# Designing a nanobody against a DUF433 domain-containing protein

An arginine projects from a helix in the middle of this binding site, with more arginines nearby and a partly hydrophobic helical surface alongside. The target is a bacterial DUF433 domain-containing protein, and the binder is a 112-residue nanobody. All structures and binding outcomes here are computational estimates, and none has been measured.

Target sequence: MLTATNIGTLITCSPDVGNGRPMIAGTRTSVSRVVVLYKQGANAEEITRRISHLNLAQVYAALAYYHANRDQIENELAQAEAEYWTLAELHSFATD

Starting nanobody: EVQLVESGGGLVQAGGSLRLSCVASGIILSPYYLAWYRQPPGNERDWVATIEFGVPDYADSVKGRFTVSRDNAKNTLYLQMNSLEPEDTATYYCWDDLHEIWGQGTLVTVSS

Residues are numbered sequentially along each chain, not by an antibody scheme. Substitutions are always in the nanobody. Each mutant is built on and compared with the template, the best design up to that point.

## The CDR1 and CDR2 surface

Binder I28 lies against target Y84, L87, A88 and H91. Binder E52 forms a salt bridge with target R21 and a hydrogen bond with target S30, while binder E100 pairs with target R50. What do I28->W, E52->Y and E100->D do together?

Prediction: The mutant binds much more weakly in the model and finds no reliable pose. Added bulk and the lost charge at position 52 are plausible causes, but this mutant cannot separate them.

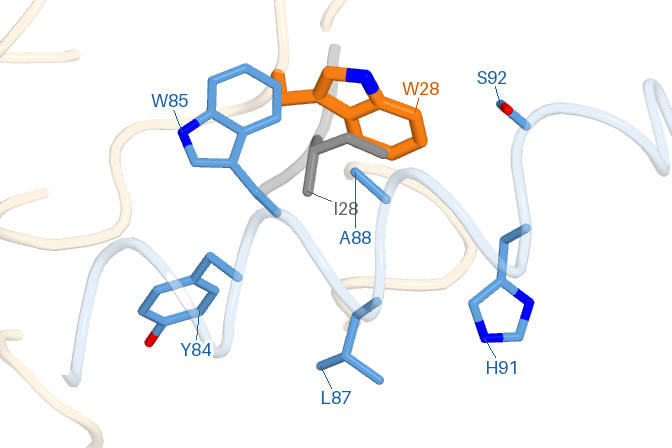
I28->W near target Y84, L87, A88 and H91, with the old side chain gray, the new one orange and target residues blue. These views use one predicted model apiece and draw its polar contacts as dashes; the text counts only contacts that most of the models share.

Binder Y33 rests against target R33 and hydrogen-bonds to it. What follows from Y33->W?

Prediction: Predicted binding is essentially unchanged, and the template stays. Tryptophan loses the hydrogen bond but still lies against the arginine, suggesting that a broad aromatic face matters more than the hydroxyl.

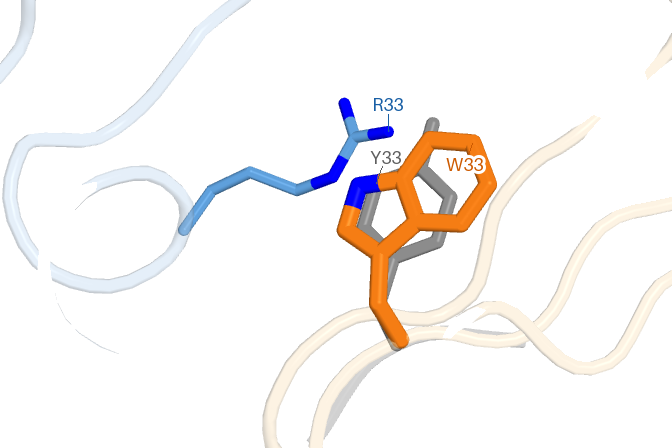
Y33->W beside target R33.

Within CDR1, I28 meets the target's Y84 helix, Y32 touches target V36 and A80, and Y33 meets target R33. How does a mutant with I28->L, Y32->Q and Y33->V fare?

Prediction: Predicted binding is greatly reduced, and no placement of the nanobody is convincing. Removing neighboring aromatic rings may strip away too much contact surface, though no single substitution can be blamed.

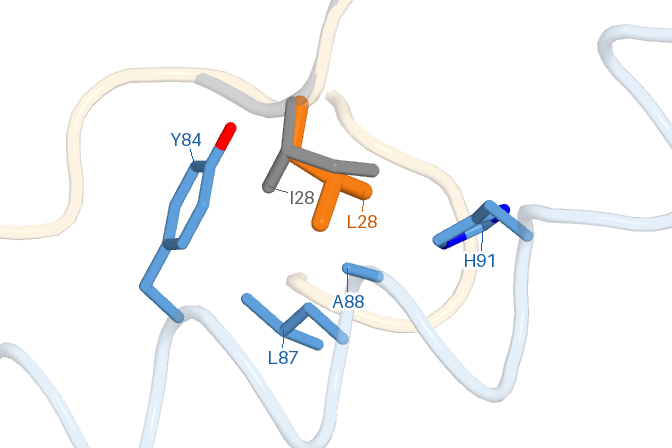
I28->L near target Y84, L87, A88 and H91, with the mutant overlaid on the template's pose.

Binder I28 and Y32 rest on target helices, while L98 in CDR3 only grazes target Q40. What is the effect of I28->Y, Y32->I and L98->F?

Prediction: This mutant is predicted to bind far more weakly, and its pose is uncertain. Crowding at position 28 or loss of the ring at 32 could contribute, but the individual effects are unknown.

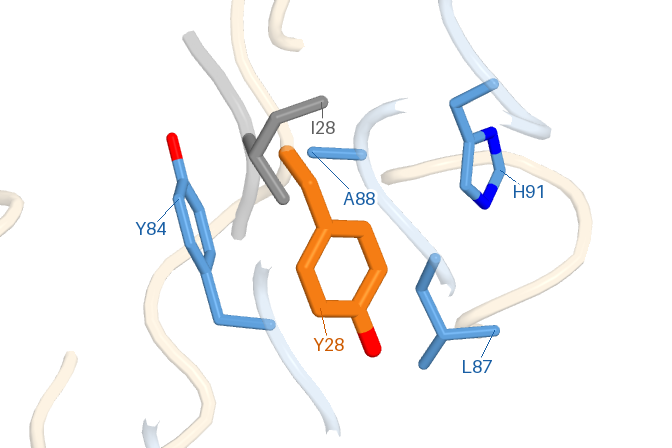
I28->Y near target Y84, L87, A88 and H91.

The carboxylate of binder E52 engages target R21 and S30. What happens with E52->L alone?

Prediction: Predicted binding falls sharply, leaving no dependable pose. Leucine is similar in size but can form neither a salt bridge nor a side-chain hydrogen bond, so this polar spot probably needs the acid. Loss of E52 could also account for the first mutant's result.

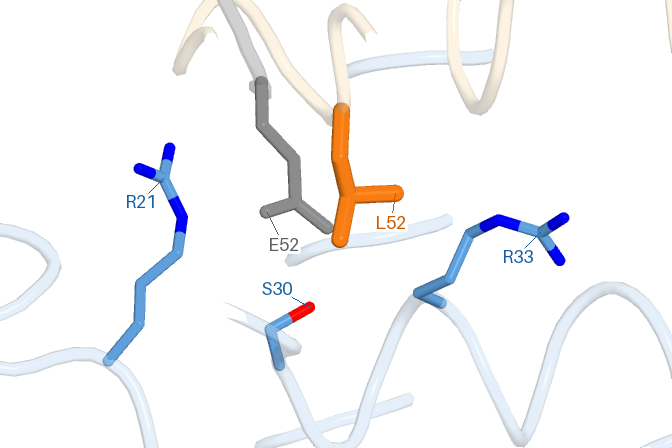
E52->L near target R21, S30 and R33.

Binder G26 in CDR1 has no lasting contact with the target. What does G26->M do?

Prediction: Predicted binding is about the same, so glycine stays. Methionine brushes target F93, and binder F53 picks up contact with target R21. A glancing touch at the rim seems to add little.

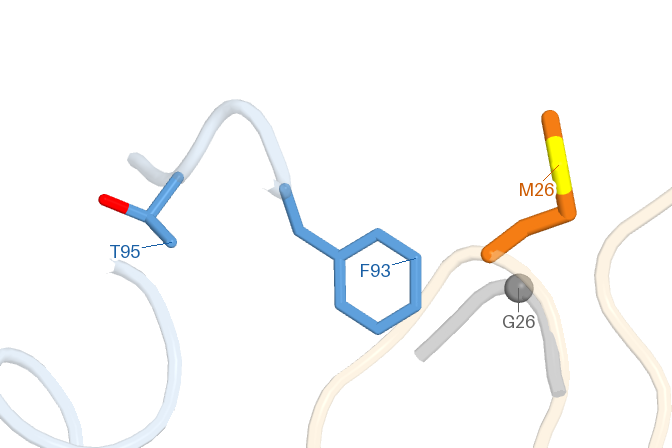
G26->M near target F93 and T95.

## Around the target's arginines

Binder D97 in CDR3 forms salt bridges with target R33 and R50, plus a backbone hydrogen bond to R50. How does D97->E compare?

Prediction: The mutant is predicted to bind more tightly and becomes the template. E97 keeps the R33 salt bridge and lies against target R33 and L37, while binder L98 settles against target Q40. The links from position 97 to R50 disappear, as does binder Y33's hydrogen bond. The extra methylene probably lets the acid pair with R33 while adding nonpolar contact.

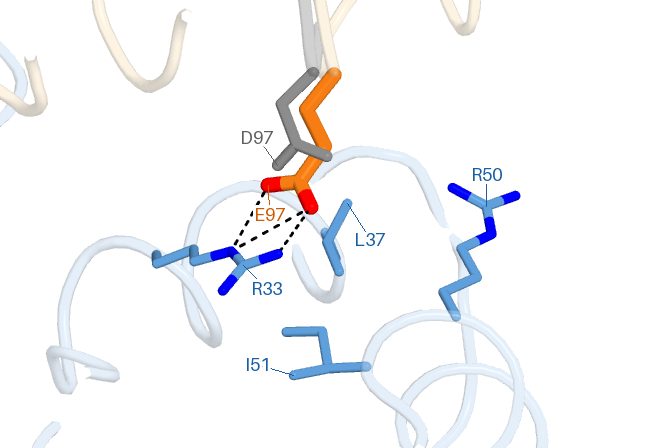
D97->E among target R33, L37, R50 and I51.

Binder P31 touches target A80 and Y84, E52 engages target R21 and S30, and F53 nestles among target S32, E76, L77 and A80. What comes of P31->M, E52->Q and F53->E?

Prediction: Predicted binding is greatly reduced. M31 additionally reaches target E83, Q52 hydrogen-bonds to target S30 and the R28 backbone, and E53 takes over the R21 salt bridge. Binder Y32 loses its contact with target E81, and binder D60 its salt bridge to target R28. Moving the acid along by one position may be a poor trade for the ring, although the substitutions are not separated.

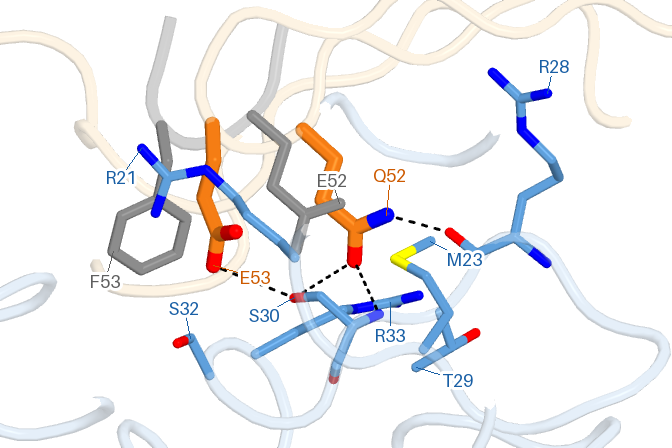
F53->E and E52->Q near target R21, R28, S30 and R33.

Binder F53 sits among target S32, E76, L77 and A80. What about F53->H by itself?

Prediction: There is little change in predicted binding, and the template is kept. Histidine touches target E76 and hydrogen-bonds to it, which may offset the nonpolar contact given up.

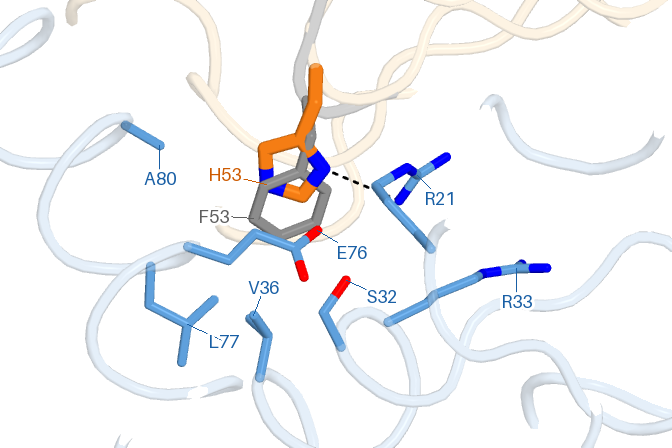
F53->H near target S32, E76, L77 and A80.

Binder Y33 and E97 both meet target R33, with E97 also touching target L37. Binder L98 touches target Q40 and makes a backbone hydrogen bond to it. How do Y33->W, E97->D and L98->I fare?

Prediction: Much weaker binding is predicted. W33 stays against R33, but D97 retains only a backbone hydrogen bond to target R50, and I98 merely skims target V36 and Q40. Tryptophan was tolerated earlier and aspartate was the less favorable acid, so the CDR3 changes are the likelier cause.

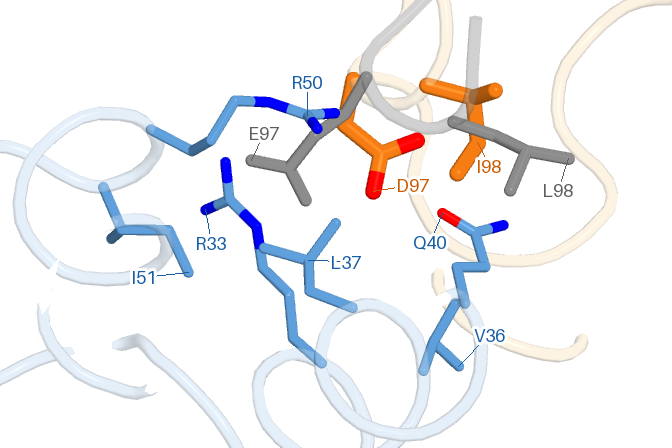
E97->D and L98->I near target R33, L37, Q40 and R50.

The ring of binder Y33 lies against target R33. What is the result of Y33->L?

Prediction: The mutant is predicted to bind more weakly. Leucine still touches R33, while binder V55 loses contact with target N19. Since tryptophan serves here and leucine does less well, the arginine's flat, charged end probably favors an aromatic partner.

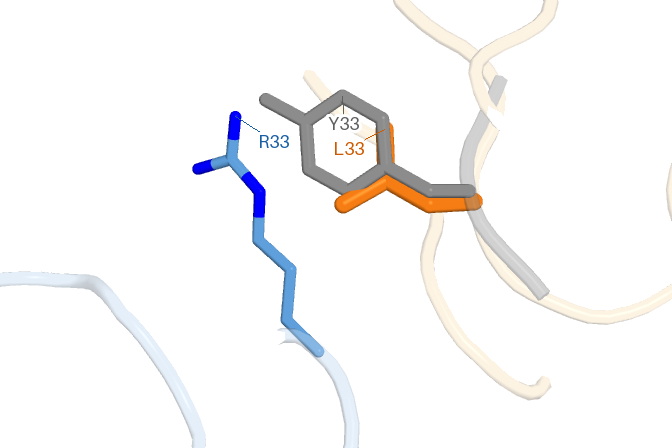
Y33->L beside target R33.

## Along the target's Y84 helix

Binder P31 rests on target A80 and Y84. How does P31->L affect binding?

Prediction: Predicted binding is reduced. Leucine keeps those contacts and adds target E83. Binder N72 gains a backbone hydrogen bond to target H91, while binder Y32 parts from target E81. The contacts give no clear explanation, but proline's rigidity may help shape CDR1.

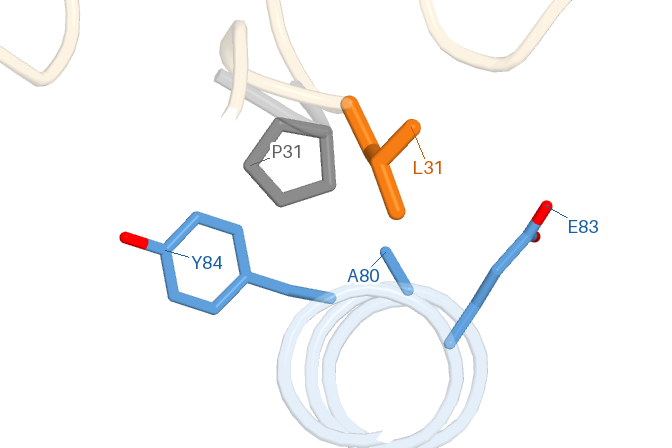
P31->L near target A80, E83 and Y84.

Binder I28 makes nonpolar contact with target Y84, L87, A88 and H91. What does I28->T do?

Prediction: Predicted binding is improved, and T28 joins E97 in the template. Threonine still touches Y84, A88 and H91, and now hydrogen-bonds to H91. Binder N72 and N75 also engage H91, and binder L98 reaches Y84. A small branched side chain with a hydroxyl seems to suit this partly polar patch. Binder Y32 parts from target E81 here too, so that loss alone is unlikely to explain the P31->L result.

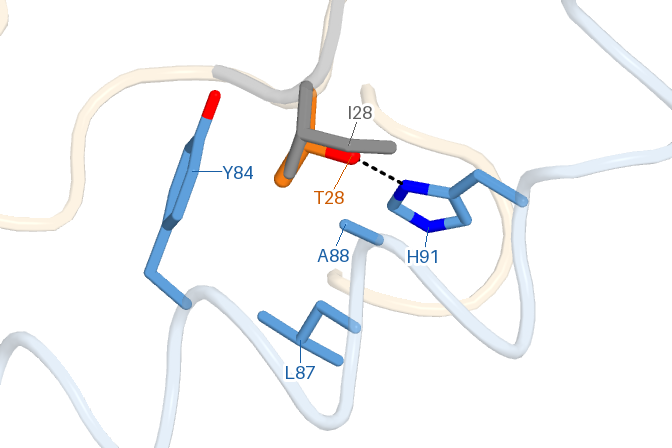
I28->T near target Y84, L87, A88 and H91.

Binder H99 in CDR3 lies against target Y84 and hydrogen-bonds to it. What follows from H99->N?

Prediction: Weaker binding is predicted, so histidine stays. Asparagine hardly reaches Y84, although binder E100 gains contact with target R50. The imidazole probably offers reach and ring surface that a small amide lacks.

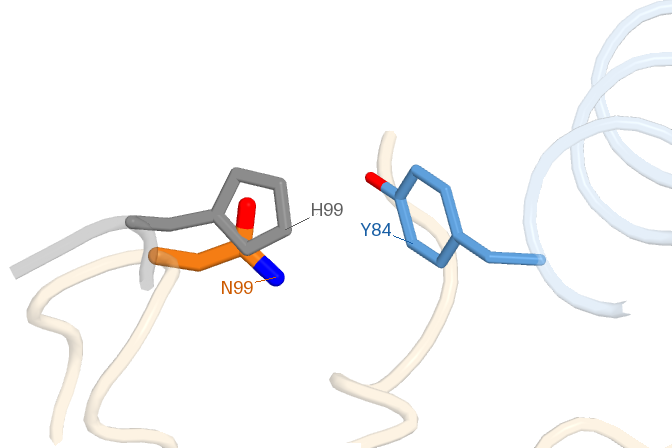
H99->N beside target Y84.

## Across the binding loops

Binder Y58 in CDR2 makes a backbone hydrogen bond to target R28. What is the effect of Y58->D?

Prediction: Predicted binding is effectively unchanged, and tyrosine is retained. Aspartate makes the same backbone bond and forms no salt bridge, which suggests that this side chain contributes little.

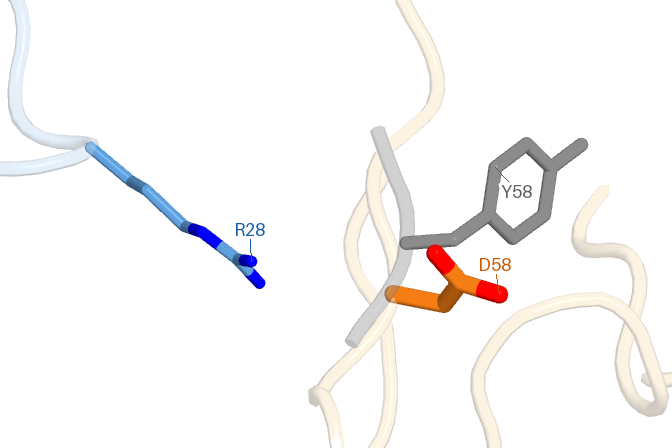
Y58->D near target R28.

Binder S30 and P56 make no consistent target contact, while L98 touches target Y84 and has a backbone hydrogen bond to target Q40. What do S30->G, P56->T and L98->F do together?

Prediction: Tighter binding is predicted, and all three enter the template. F98 lies against target V36 and Q40 and keeps the backbone bond. G30 grazes target Y84, and T56 stays clear of the target. Binder E52 gains a hydrogen bond to the target R33 backbone, and binder V55 reaches target G18. The larger ring may fill space better, or the loops may settle differently, so the credit is shared. L98->F also appeared in a mutant predicted to bind far more weakly, showing that context matters.

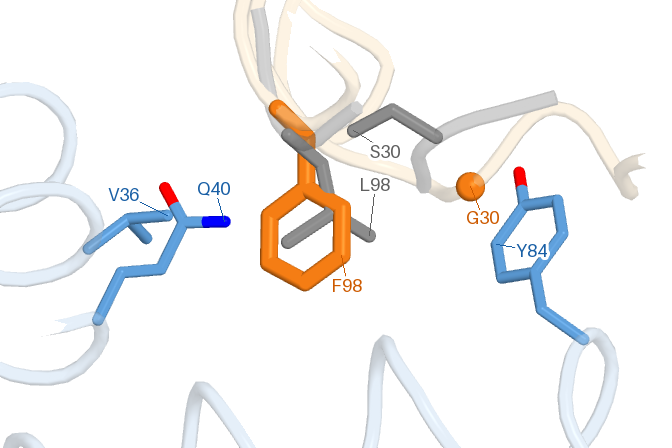
L98->F and S30->G near target V36, Q40 and Y84.

Binder L34, at the end of CDR1, has no sustained contact with the target. How does L34->V fare?

Prediction: The mutant is predicted to bind much more weakly. Valine also stays off the target, yet contacts elsewhere rearrange. Binder F98 leaves target V36 and meets Y84, and binder E52 loses its bond to the R33 backbone. Binder Y32 and N72 gain contacts with target L77 and E83, respectively. This position usually points into a nanobody's core, so shortening it may unsettle the loops.

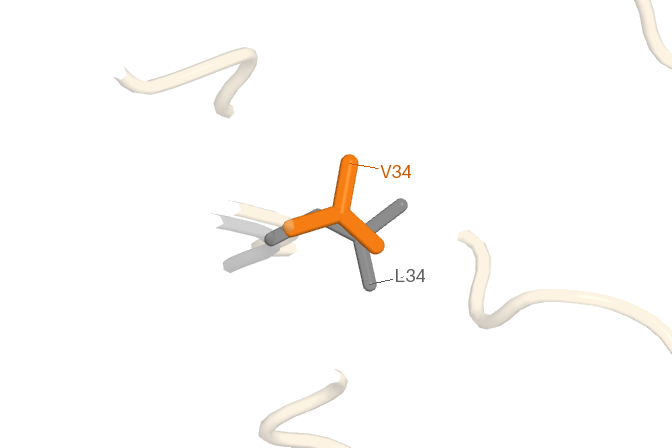
L34->V, with no target residue close enough to be drawn.

Binder Y33 meets target R33, E52 bonds to target R21, S30 and the R33 backbone, and F53 touches target S32, V36, L77 and A80. What comes of Y33->W, E52->I and F53->R?

Prediction: Predicted binding is greatly reduced, and the template stands. The nanobody shifts, placing W33 against target G18, M23 and R28, and I52 against target G18 and N19. R53 touches target Q79 and pairs with target E83. Replacing an acid and adding a positive charge probably suits the arginine-rich site poorly, consistent with E52->L.

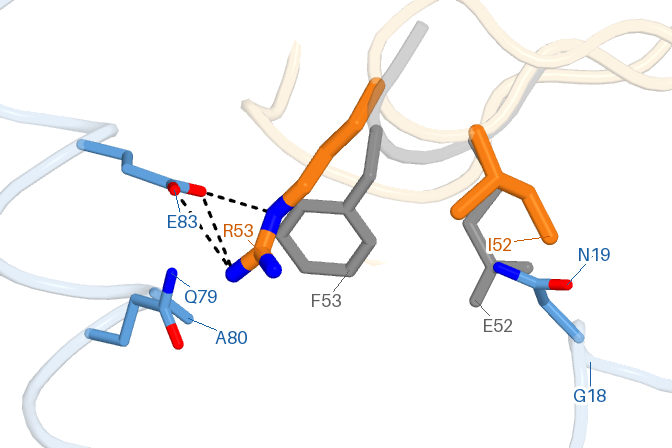
F53->R and E52->I near target G18, N19, Q79, A80 and E83, with the template overlaid on the mutant's pose.

## What this target wants from a binder

The best design carries I28->T, S30->G, P56->T, D97->E and L98->F. It is predicted to bind much more tightly than the starting nanobody, and its interface is modelled with confidence.

Final nanobody: EVQLVESGGGLVQAGGSLRLSCVASGITLGPYYLAWYRQPPGNERDWVATIEFGVTDYADSVKGRFTVSRDNAKNTLYLQMNSLEPEDTATYYCWDEFHEIWGQGTLVTVSS

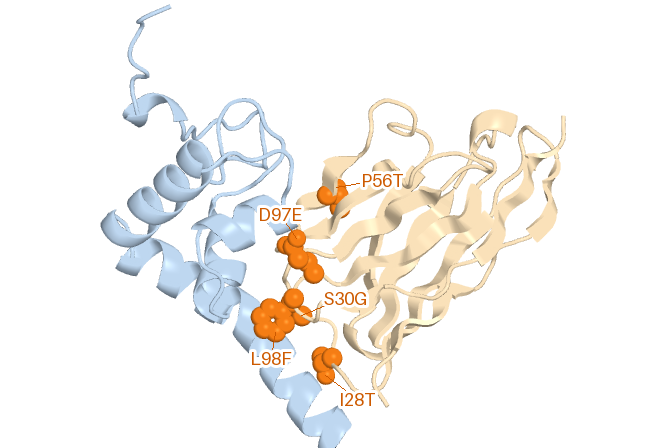
The final complex, with the target pale blue, the binder pale orange and side chains that differ from the start as orange spheres.

The predictions favor acids facing the target's arginines. Binder E52 pairs with target R21, and glutamate does better than aspartate at 97, where it meets target R33 and L37. Binder D57 and D60 pair with target R28, and E100 with target R50, though none of these three was tested alone.

They also favor rings beside those charges: tyrosine or tryptophan at 33, phenylalanine or histidine at 53, and histidine over asparagine at 99. Binder Y32 and F98 cover target V36, but both were changed only in combinations. Along the target's Y84 helix, the preferred residues are compact: proline at 31 and a threonine at 28 that can hydrogen-bond to target H91.

The predictions argue against a nonpolar residue at 52, leucine at 31 or 33, and shortening binder L34, even though it makes no steady target contact. The changes tried at peripheral positions 26 and 58 offer no predicted gain.